Edits to a minibinder against a Paraburkholderia Fis family transcriptional regulator

The starting design was a 70-residue, three-helix minibinder that sat against a helical surface of a Fis family transcriptional regulator from Paraburkholderia. All structures and binding outcomes described here were computed, and none was measured.

Target sequence: MPDTKPIRLSAVHSKALLLPMPRQRASDLILRTRLFLERIRSGHVERMLINHLAQVCIIGGLVTRAGHGRLETQTFDTLQRQLVELLLEFDETGVWRELPDALIDGLTRVVNEYDRMLATVRLEVLARASDHLDRLLAIPTTEEPDSGGNGTVPASTRTGATRVTA

Starting design: SEEERIRRYIRRIRELLRRAEEAESEEELREVLRELLELAAEVSKEESSEPMSEVLYPAKLAIALVSKRA

Here is the predicted structure of the unmutated complex.
Amino acid sequence: MPDTKPIRLSAVHSKALLLPMPRQRASDLILRTRLFLERIRSGHVERMLINHLAQVCIIGGLVTRAGHGRLETQTFDTLQRQLVELLLEFDETGVWRELPDALIDGLTRVVNEYDRMLATVRLEVLARASDHLDRLLAIPTTEEPDSGGNGTVPASTRTGATRVTA
Amino acid sequence: SEEERIRRYIRRIRELLRRAEEAESEEELREVLRELLELAAEVSKEESSEPMSEVLYPAKLAIALVSKRA
Repeated sequence: MPDTKPIRLSAVHSKALLLPMPRQRASDLILRTRLFLERIRSGHVERMLINHLAQVCIIGGLVTRAGHGRLETQTFDTLQRQLVELLLEFDETGVWRELPDALIDGLTRVVNEYDRMLATVRLEVLARASDHLDRLLAIPTTEEPDSGGNGTVPASTRTGATRVTA
Repeated sequence: SEEERIRRYIRRIRELLRRAEEAESEEELREVLRELLELAAEVSKEESSEPMSEVLYPAKLAIALVSKRA
């Protein structure tokens, strides 16, 4: 399952960076996030869904620390911690623990804030947060392999920036 | 066995997160972060089964969480 993650800062576009992302792009990103949240509300918990929401929490926290958030940074950190614990518990027991209503409510608040951020925060801020997230997620994987053939993962809609398996 | 190694990695990550929550100095947080990075590198290099690679992601999330505090 490709993990379609936030904007990559791949080119210098001085004026485009001062505006929010195109409306259609923002709509695509938030629709995906809201669909993942709905699956969790319906009781269909999967690693991919949890991973995605954790990334949303990280990006939201980074954007908030940059001065563009309306929730406290601790809100994002608390939810991120809870999602890590959920993943670890699943990895240890093989069973998804039932998610408390408070966690679902908190994730809903974060998704609503992410929605606002995508629509209103200038692209430069989101791109820097996305680049920061990419660096955090790449730390243990080291460099891209060049000598092993084509190991580069395309940035298209079919292949994500991280190695995520179902 | 690999299953036992995976459980040991999981327990180590949880212990490190607990240490980070209880840390009262920047030095303690940096030590926890260093240990998490070493753990993630170990997991990444094992090139083993899908269960081992799936432990890598929670480790990365823990690194992200602690690094924001350090």

Binder helix 1 laid I10 and I13 against target L88 and formed salt bridges from R14 to target E85 and E92, and from E21 to target R81. Helix 2 met target I139 and P140. Helix 3 placed P58 on target L87 and L88, L61 on target A54 and V84, and L65 along target D77, Q80 and R81. Each set of binder edits was applied to, and compared with, the best design so far, called the working design.

The first design, with E46H, V55N and K68Q, was predicted to stabilize the complex greatly. Binder K68 had touched target L62 and R65 and bonded to D77 and Q80, whereas Q68 packed against and hydrogen-bonded to target R65. N55 gave up valine's marginal contact with target D91, and neither residue at position 46 engaged the target. The pose shifted, separating binder E54 from the like-charged target D91 but breaking its salt bridge to target R47. The contacts alone could not apportion the gain, and all three edits entered the working design.

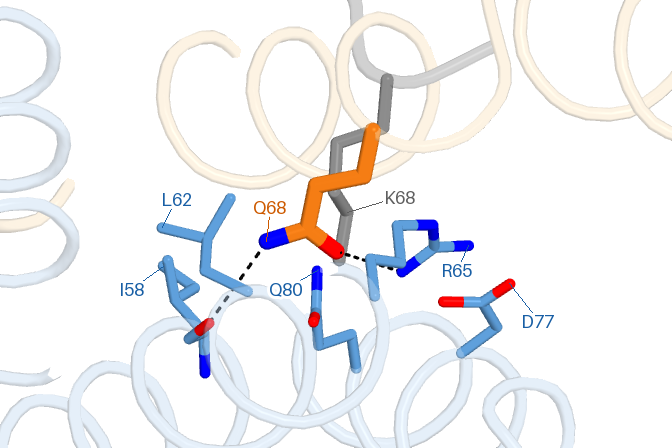
Binder edit K68Q, with the old side chain in gray, the new one in orange, and target L62, R65, D77 and Q80 in blue. Only one of the repeated predictions is pictured each time, with dashes for its possible hydrogen bonds; a bond that most other predictions lack is treated as absent in the text.

When the binder took on E21R, S53R and I63V, the predicted result was a large loss of binding. No reliable pose emerged, so the new contacts were unknown. Binder E21 had paired with target R81, which arginine would probably repel, but shortening I63, which had rested on target L136, or adding charge at position 53 may also have contributed.

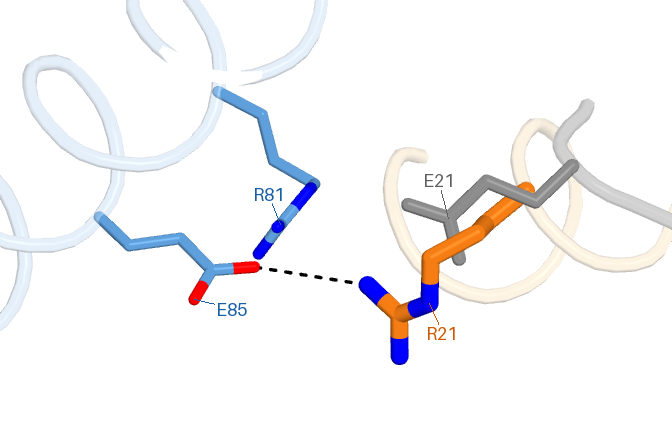
Binder edit E21R with target R81 and E85.

Here E21F, E50D and L61M sharply lowered predicted binding. F21 lay against target D77 and R81 but could not preserve the salt bridge. M61 kept leucine's contacts with target A54 and V84 and added I58 and L137, while position 50 remained free. In the altered pose, binder R69 paired with target D77 and binder Q68 left target R65. The added contacts apparently did not repay the lost ones.

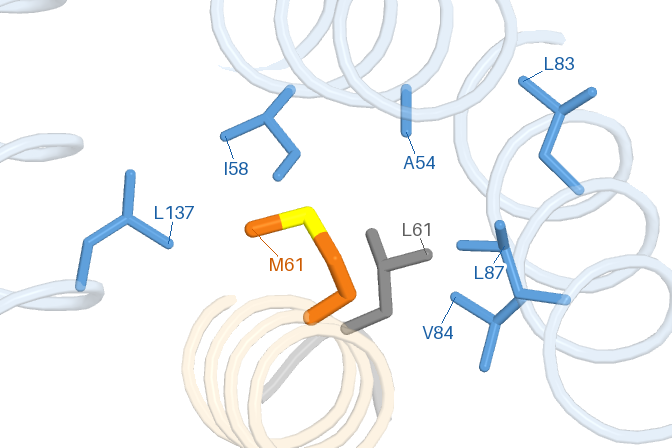
Binder edit L61M among target A54, I58, V84 and L137.

In a word, the prediction for the reversion N55V was worse. Valine packed against target D91, and the pose shifted. Binder E54 regained its bridge to target R47 but again approached D91, while binder Q68 lost its hydrogen bond. Asparagine therefore seemed to help without a steady contact of its own, perhaps by favoring a pose that kept the two acids apart.

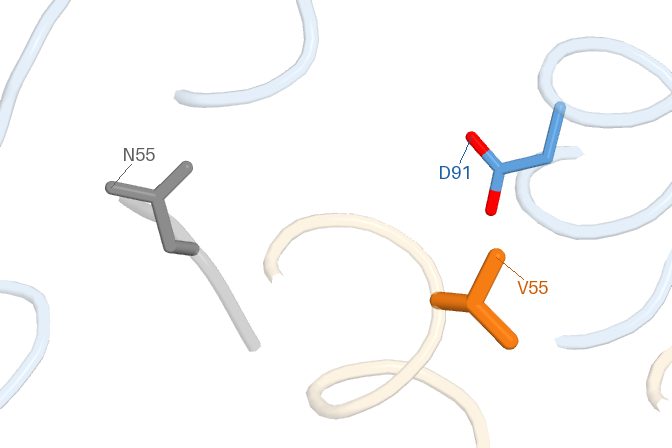
Binder edit N55V near target D91, with the old binder laid onto the new pose.

Combining N55V, P58A and Q68K was predicted to destabilize the complex severely. V55 only grazed target D91, and A58 retained target L88 but lost L87. K68 recovered its bonds to target D77 and Q80 at the expense of R65. The loss exceeded that from N55V alone, implicating the smaller residue at 58, the lysine at 68, or both.

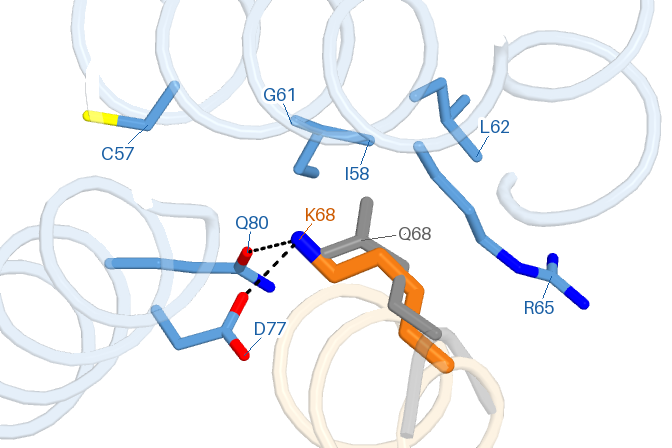
Binder edit Q68K with target L62, R65, D77 and Q80.

Giving the binder I63W resulted in a predicted loss of binding. Tryptophan kept isoleucine's contact with target L136 and extended to I139. However, the binder moved, drawing its K60 out of packing with target L137 and its Q68 away from target R65. The bulky ring may have been accommodated only at a cost elsewhere along helix 3.

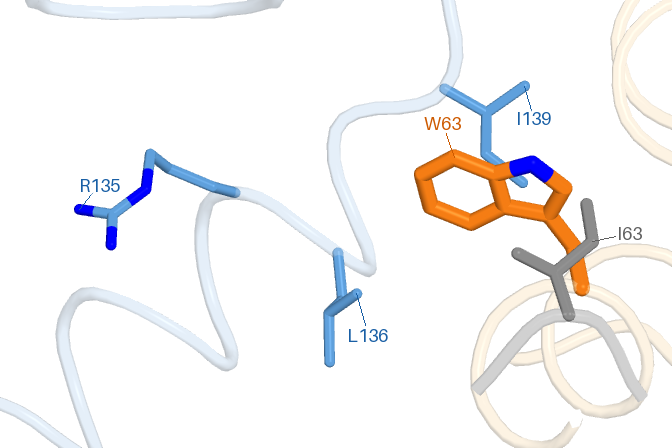
Binder edit I63W beside target R135, L136 and I139.

Together, R14N, Y57R and Q68V greatly lowered modelled binding, and the binder could not be placed with confidence. Asparagine could not reproduce the salt bridges from R14 to target E85 and E92, nor valine the side-chain hydrogen bond to target R65, making both plausible causes. Binder Y57 had only brushed target A166 in the working design.

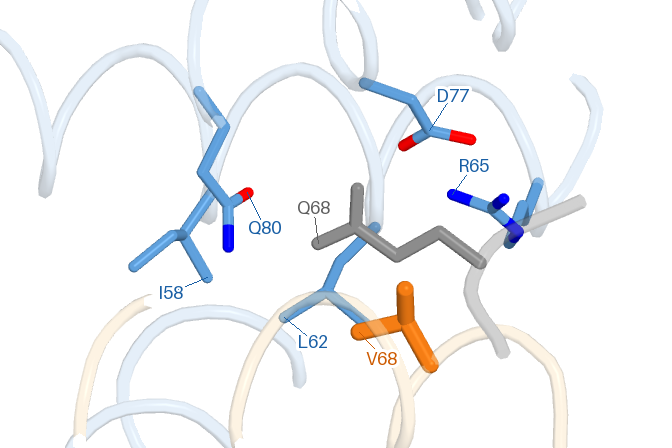
Binder edit Q68V with target L62, R65, D77 and Q80.

The computed verdict on S53K was worse binding. Neither serine nor lysine made a lasting contact with the target, so the contacts did not explain the result.

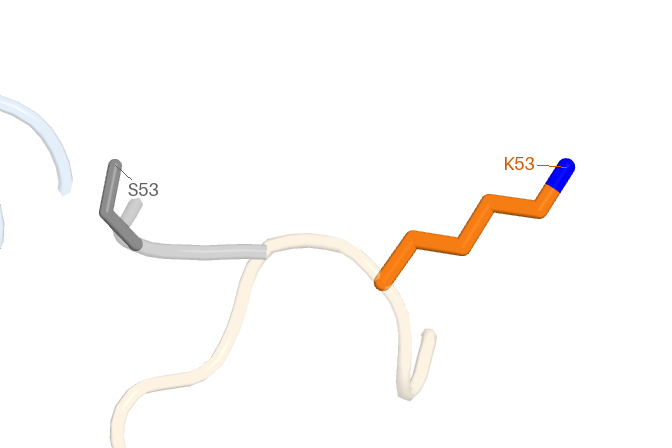
Binder edit S53K, with the old binder laid onto the new pose and no target residue near enough to draw.

The edit E21K was predicted to destabilize the complex. Lysine lost the salt bridge to target R81 and found no other partner. As the pose changed, binder L56 reached target A54 and binder L65 left target Q80. This single edit supported the inference that an acid suited position 21, consistent with the arginine and phenylalanine designs.

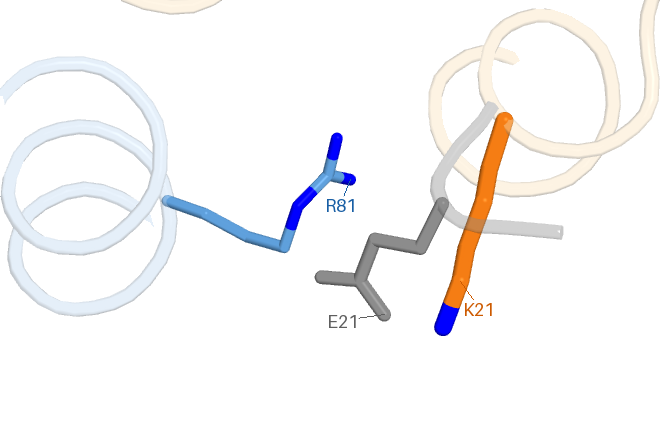
Binder edit E21K with target R81.

When the binder took on L61V, the result was a large drop in predicted binding. Valine still touched target V84 but exchanged A54 for Q80, and binder A64 lost target L136. Both side chains are hydrophobic, so shape probably mattered: valine is shorter, branches close to the backbone and is less suited to a helix.

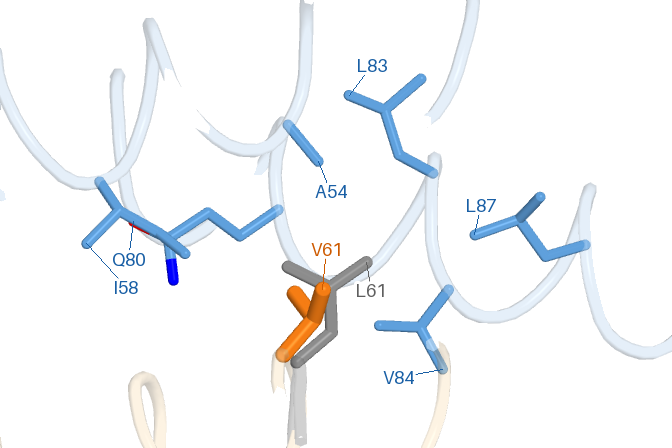
Binder edit L61V among target A54, I58, Q80 and V84.

Here Y9W, P51M and L65K lowered predicted binding steeply and left no dependable pose. Of the replaced residues, only L65 had steadily engaged the target, along D77, Q80 and R81. Lysine might have been repelled by target R81 despite the nearby acid, although the other edits could have disturbed the binder's fold.

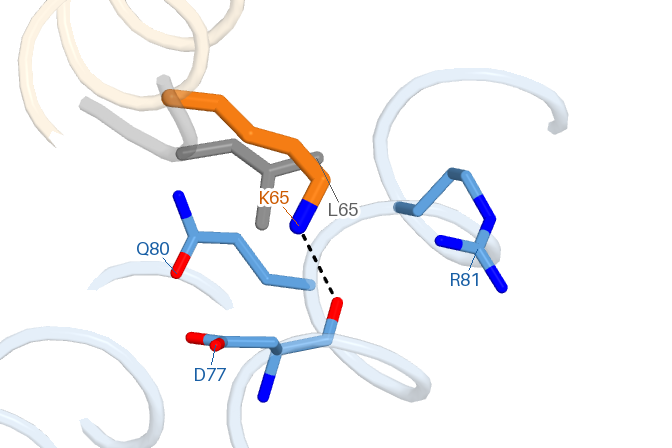
Binder edit L65K with target D77, Q80 and R81.

In a word, the predicted effect of V43I, S48E and E50W was neutral. None of these positions, in helix 2 and the following loop, held a target contact before or after, which probably explained their tolerance. The edits were not carried forward.

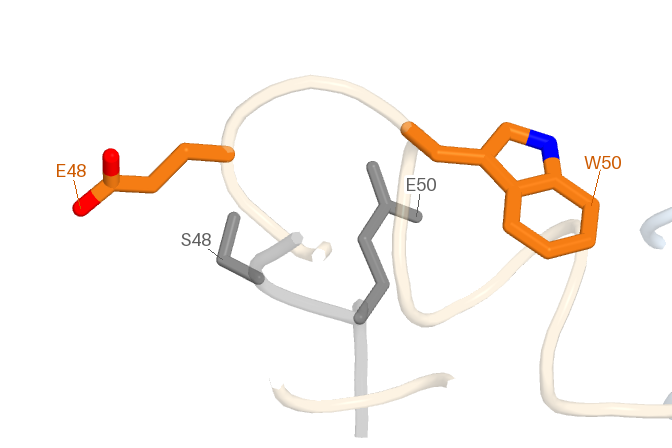
Binder edits E50W and S48E, with the old binder laid onto the new pose and no target residue near enough to draw.

The set I10Y, L56Q and R69Q was predicted to destabilize the complex strongly, and its pose was uncertain. Binder I10 had fitted against target L88, D91 and E92, whereas L56 and R69 had no steady partners in the working design. Crowding by the tyrosine ring was a plausible cause, though it was not tested alone.

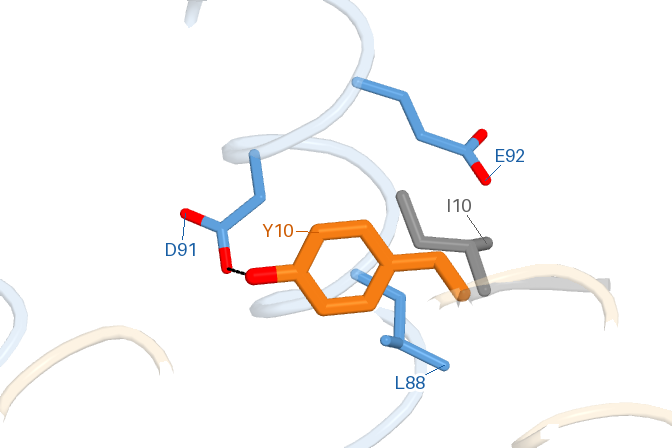
Binder edit I10Y with target L88, D91 and E92.

Giving the binder I10V resulted in a predicted improvement in binding. Valine retained target L88 and E92 but released D91, which binder I6 contacted in the shifted pose. A slightly smaller hydrophobic side chain may have let helix 1 settle more favorably. I10V joined E46H, V55N and K68Q in the working design.

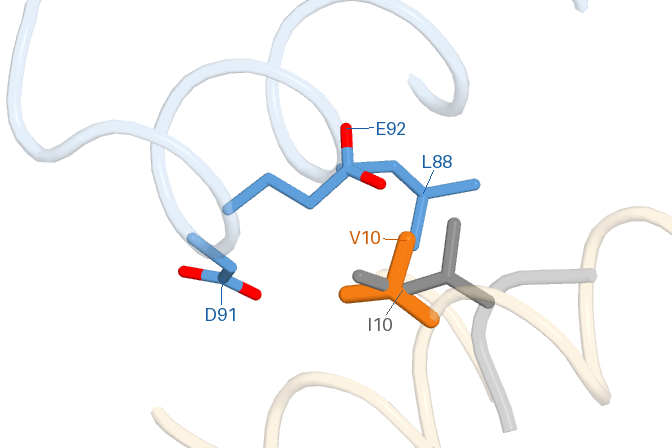
Binder edit I10V with target L88, D91 and E92.

Here S44H, M52V and L65I kept predicted binding about steady. H44 still lay against target P140 but lacked serine's hydrogen bond to its backbone. I65 retained target Q80 while losing D77 and R81, and position 52 stayed out of contact. A new contact between binder L17 and target V84 may have offset these losses. The working design was unchanged.

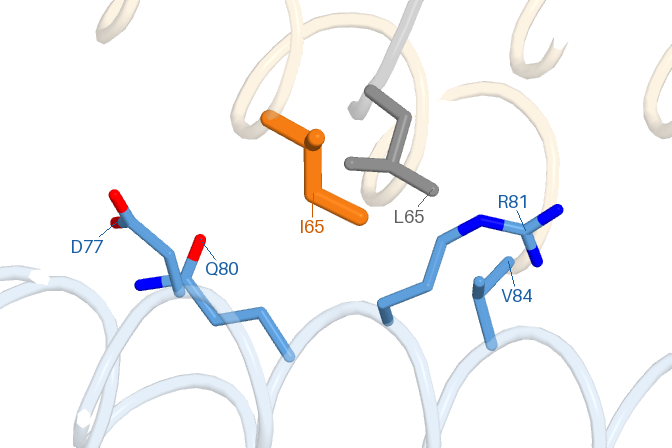
Binder edit L65I with target D77, Q80, R81 and V84.

The prediction for S53K, E54N and L65I was, in short, worse. Position 53 remained free, N54 touched target R47 as glutamate had, and I65 kept target Q80 while trading D77 and R81 for V84. A shift in pose separated binder L61 from target I58 and binder I63 from target I139. S53K was a reasonable suspect, having been unfavorable alone.

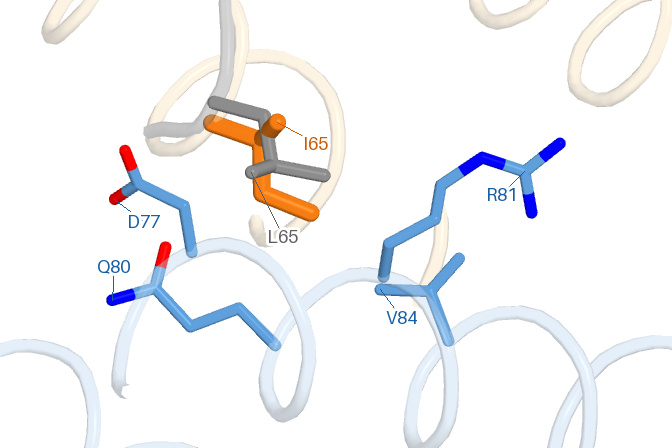
Binder edit L65I beside target D77, Q80, R81 and V84.

The edit K60Q destabilized the modelled complex. Glutamine preserved the hydrogen bond to the backbone of target L137 and the packing against L137 and P140, but no longer reached L136. Binder L61 also lost target I58 and L83. Lysine's longer aliphatic chain may therefore have helped seat this part of helix 3.

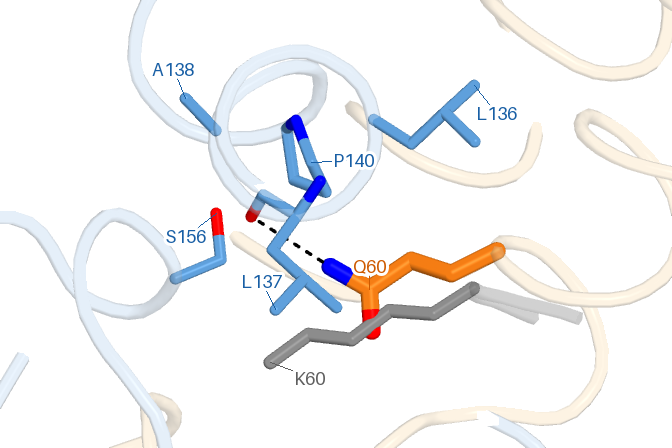
Binder edit K60Q with target L136, L137, A138 and P140.

When the binder took on E54Q, Y57L and L61S, a large loss of binding was predicted. Q54 stayed against target R47, while L57 kept target N51 but exchanged A54 and Q55 for L87. Binder L61 had nestled among target A54, I58, L83 and V84, whereas serine only skimmed A54, Q80 and V84. Underfilling this hydrophobic patch probably contributed, as L61V had suggested.

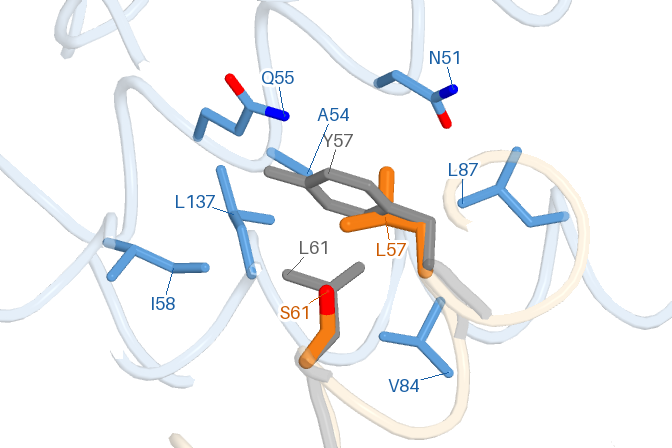
Binder edits L61S and Y57L among target N51, A54, Q55, I58, V84 and L87.

Together, I6A, V10R and I13R greatly lowered predicted binding and gave no trustworthy pose. Binder V10 and I13 had both covered target L88, and I6 had touched target D91. Long, charged arginines probably suited that leucine poorly despite the acids around it, although the edits were not examined separately.

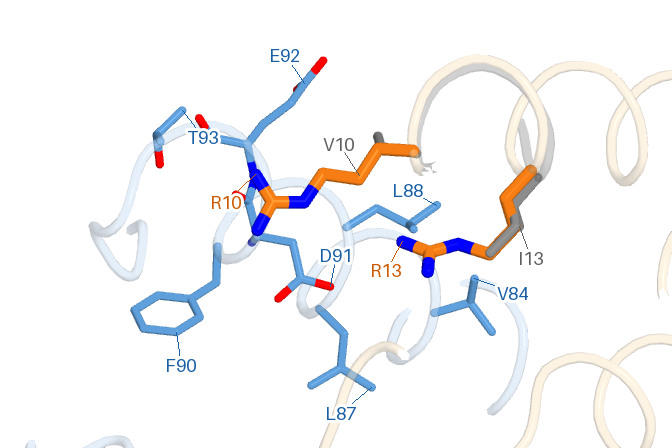
Binder edits I13R and V10R near target L88, D91 and E92, with the variant laid onto the earlier design's pose.

The best design overall carried I10V, E46H, V55N and K68Q. It was predicted to bind far better than the starting design, with a confidently modelled interface.

Final design: SEEERIRRYVRRIRELLRRAEEAESEEELREVLRELLELAAEVSKHESSEPMSENLYPAKLAIALVSQRA

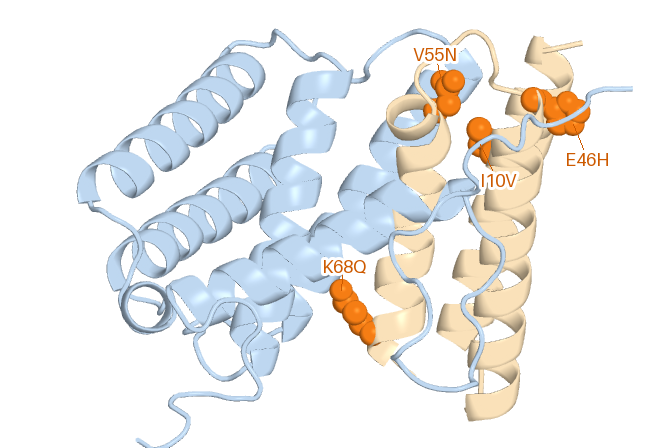
The whole final complex, with the target in pale blue, the binder in pale orange and side chains that differ from the start as orange spheres.

Against this target, the predictions favored an interface carried by binder helices 1 and 3. On helix 3, the clearest preferences were leucine at 61 to fill the patch around target A54 and V84, lysine at 60 along target L136 and L137, isoleucine over tryptophan at 63, and asparagine over valine at 55. On helix 1, they were a compact valine at 10 against target L88 and glutamate at 21 opposite target R81. Evidence from combined edits, and thus less certain, supported keeping binder I13, P58 and L65 for packing, R14 opposite target E85 and E92, and Q68 beside target R65.

The predictions disfavored shrinking binder position 61, adding bulk at 63 and probably at 10, and placing positive charge at 21 or 53. Some changes at the end of helix 2 and in the following loop were tolerated but brought no gain, and new contacts were not rewarded where they displaced the binder's hold on target R65.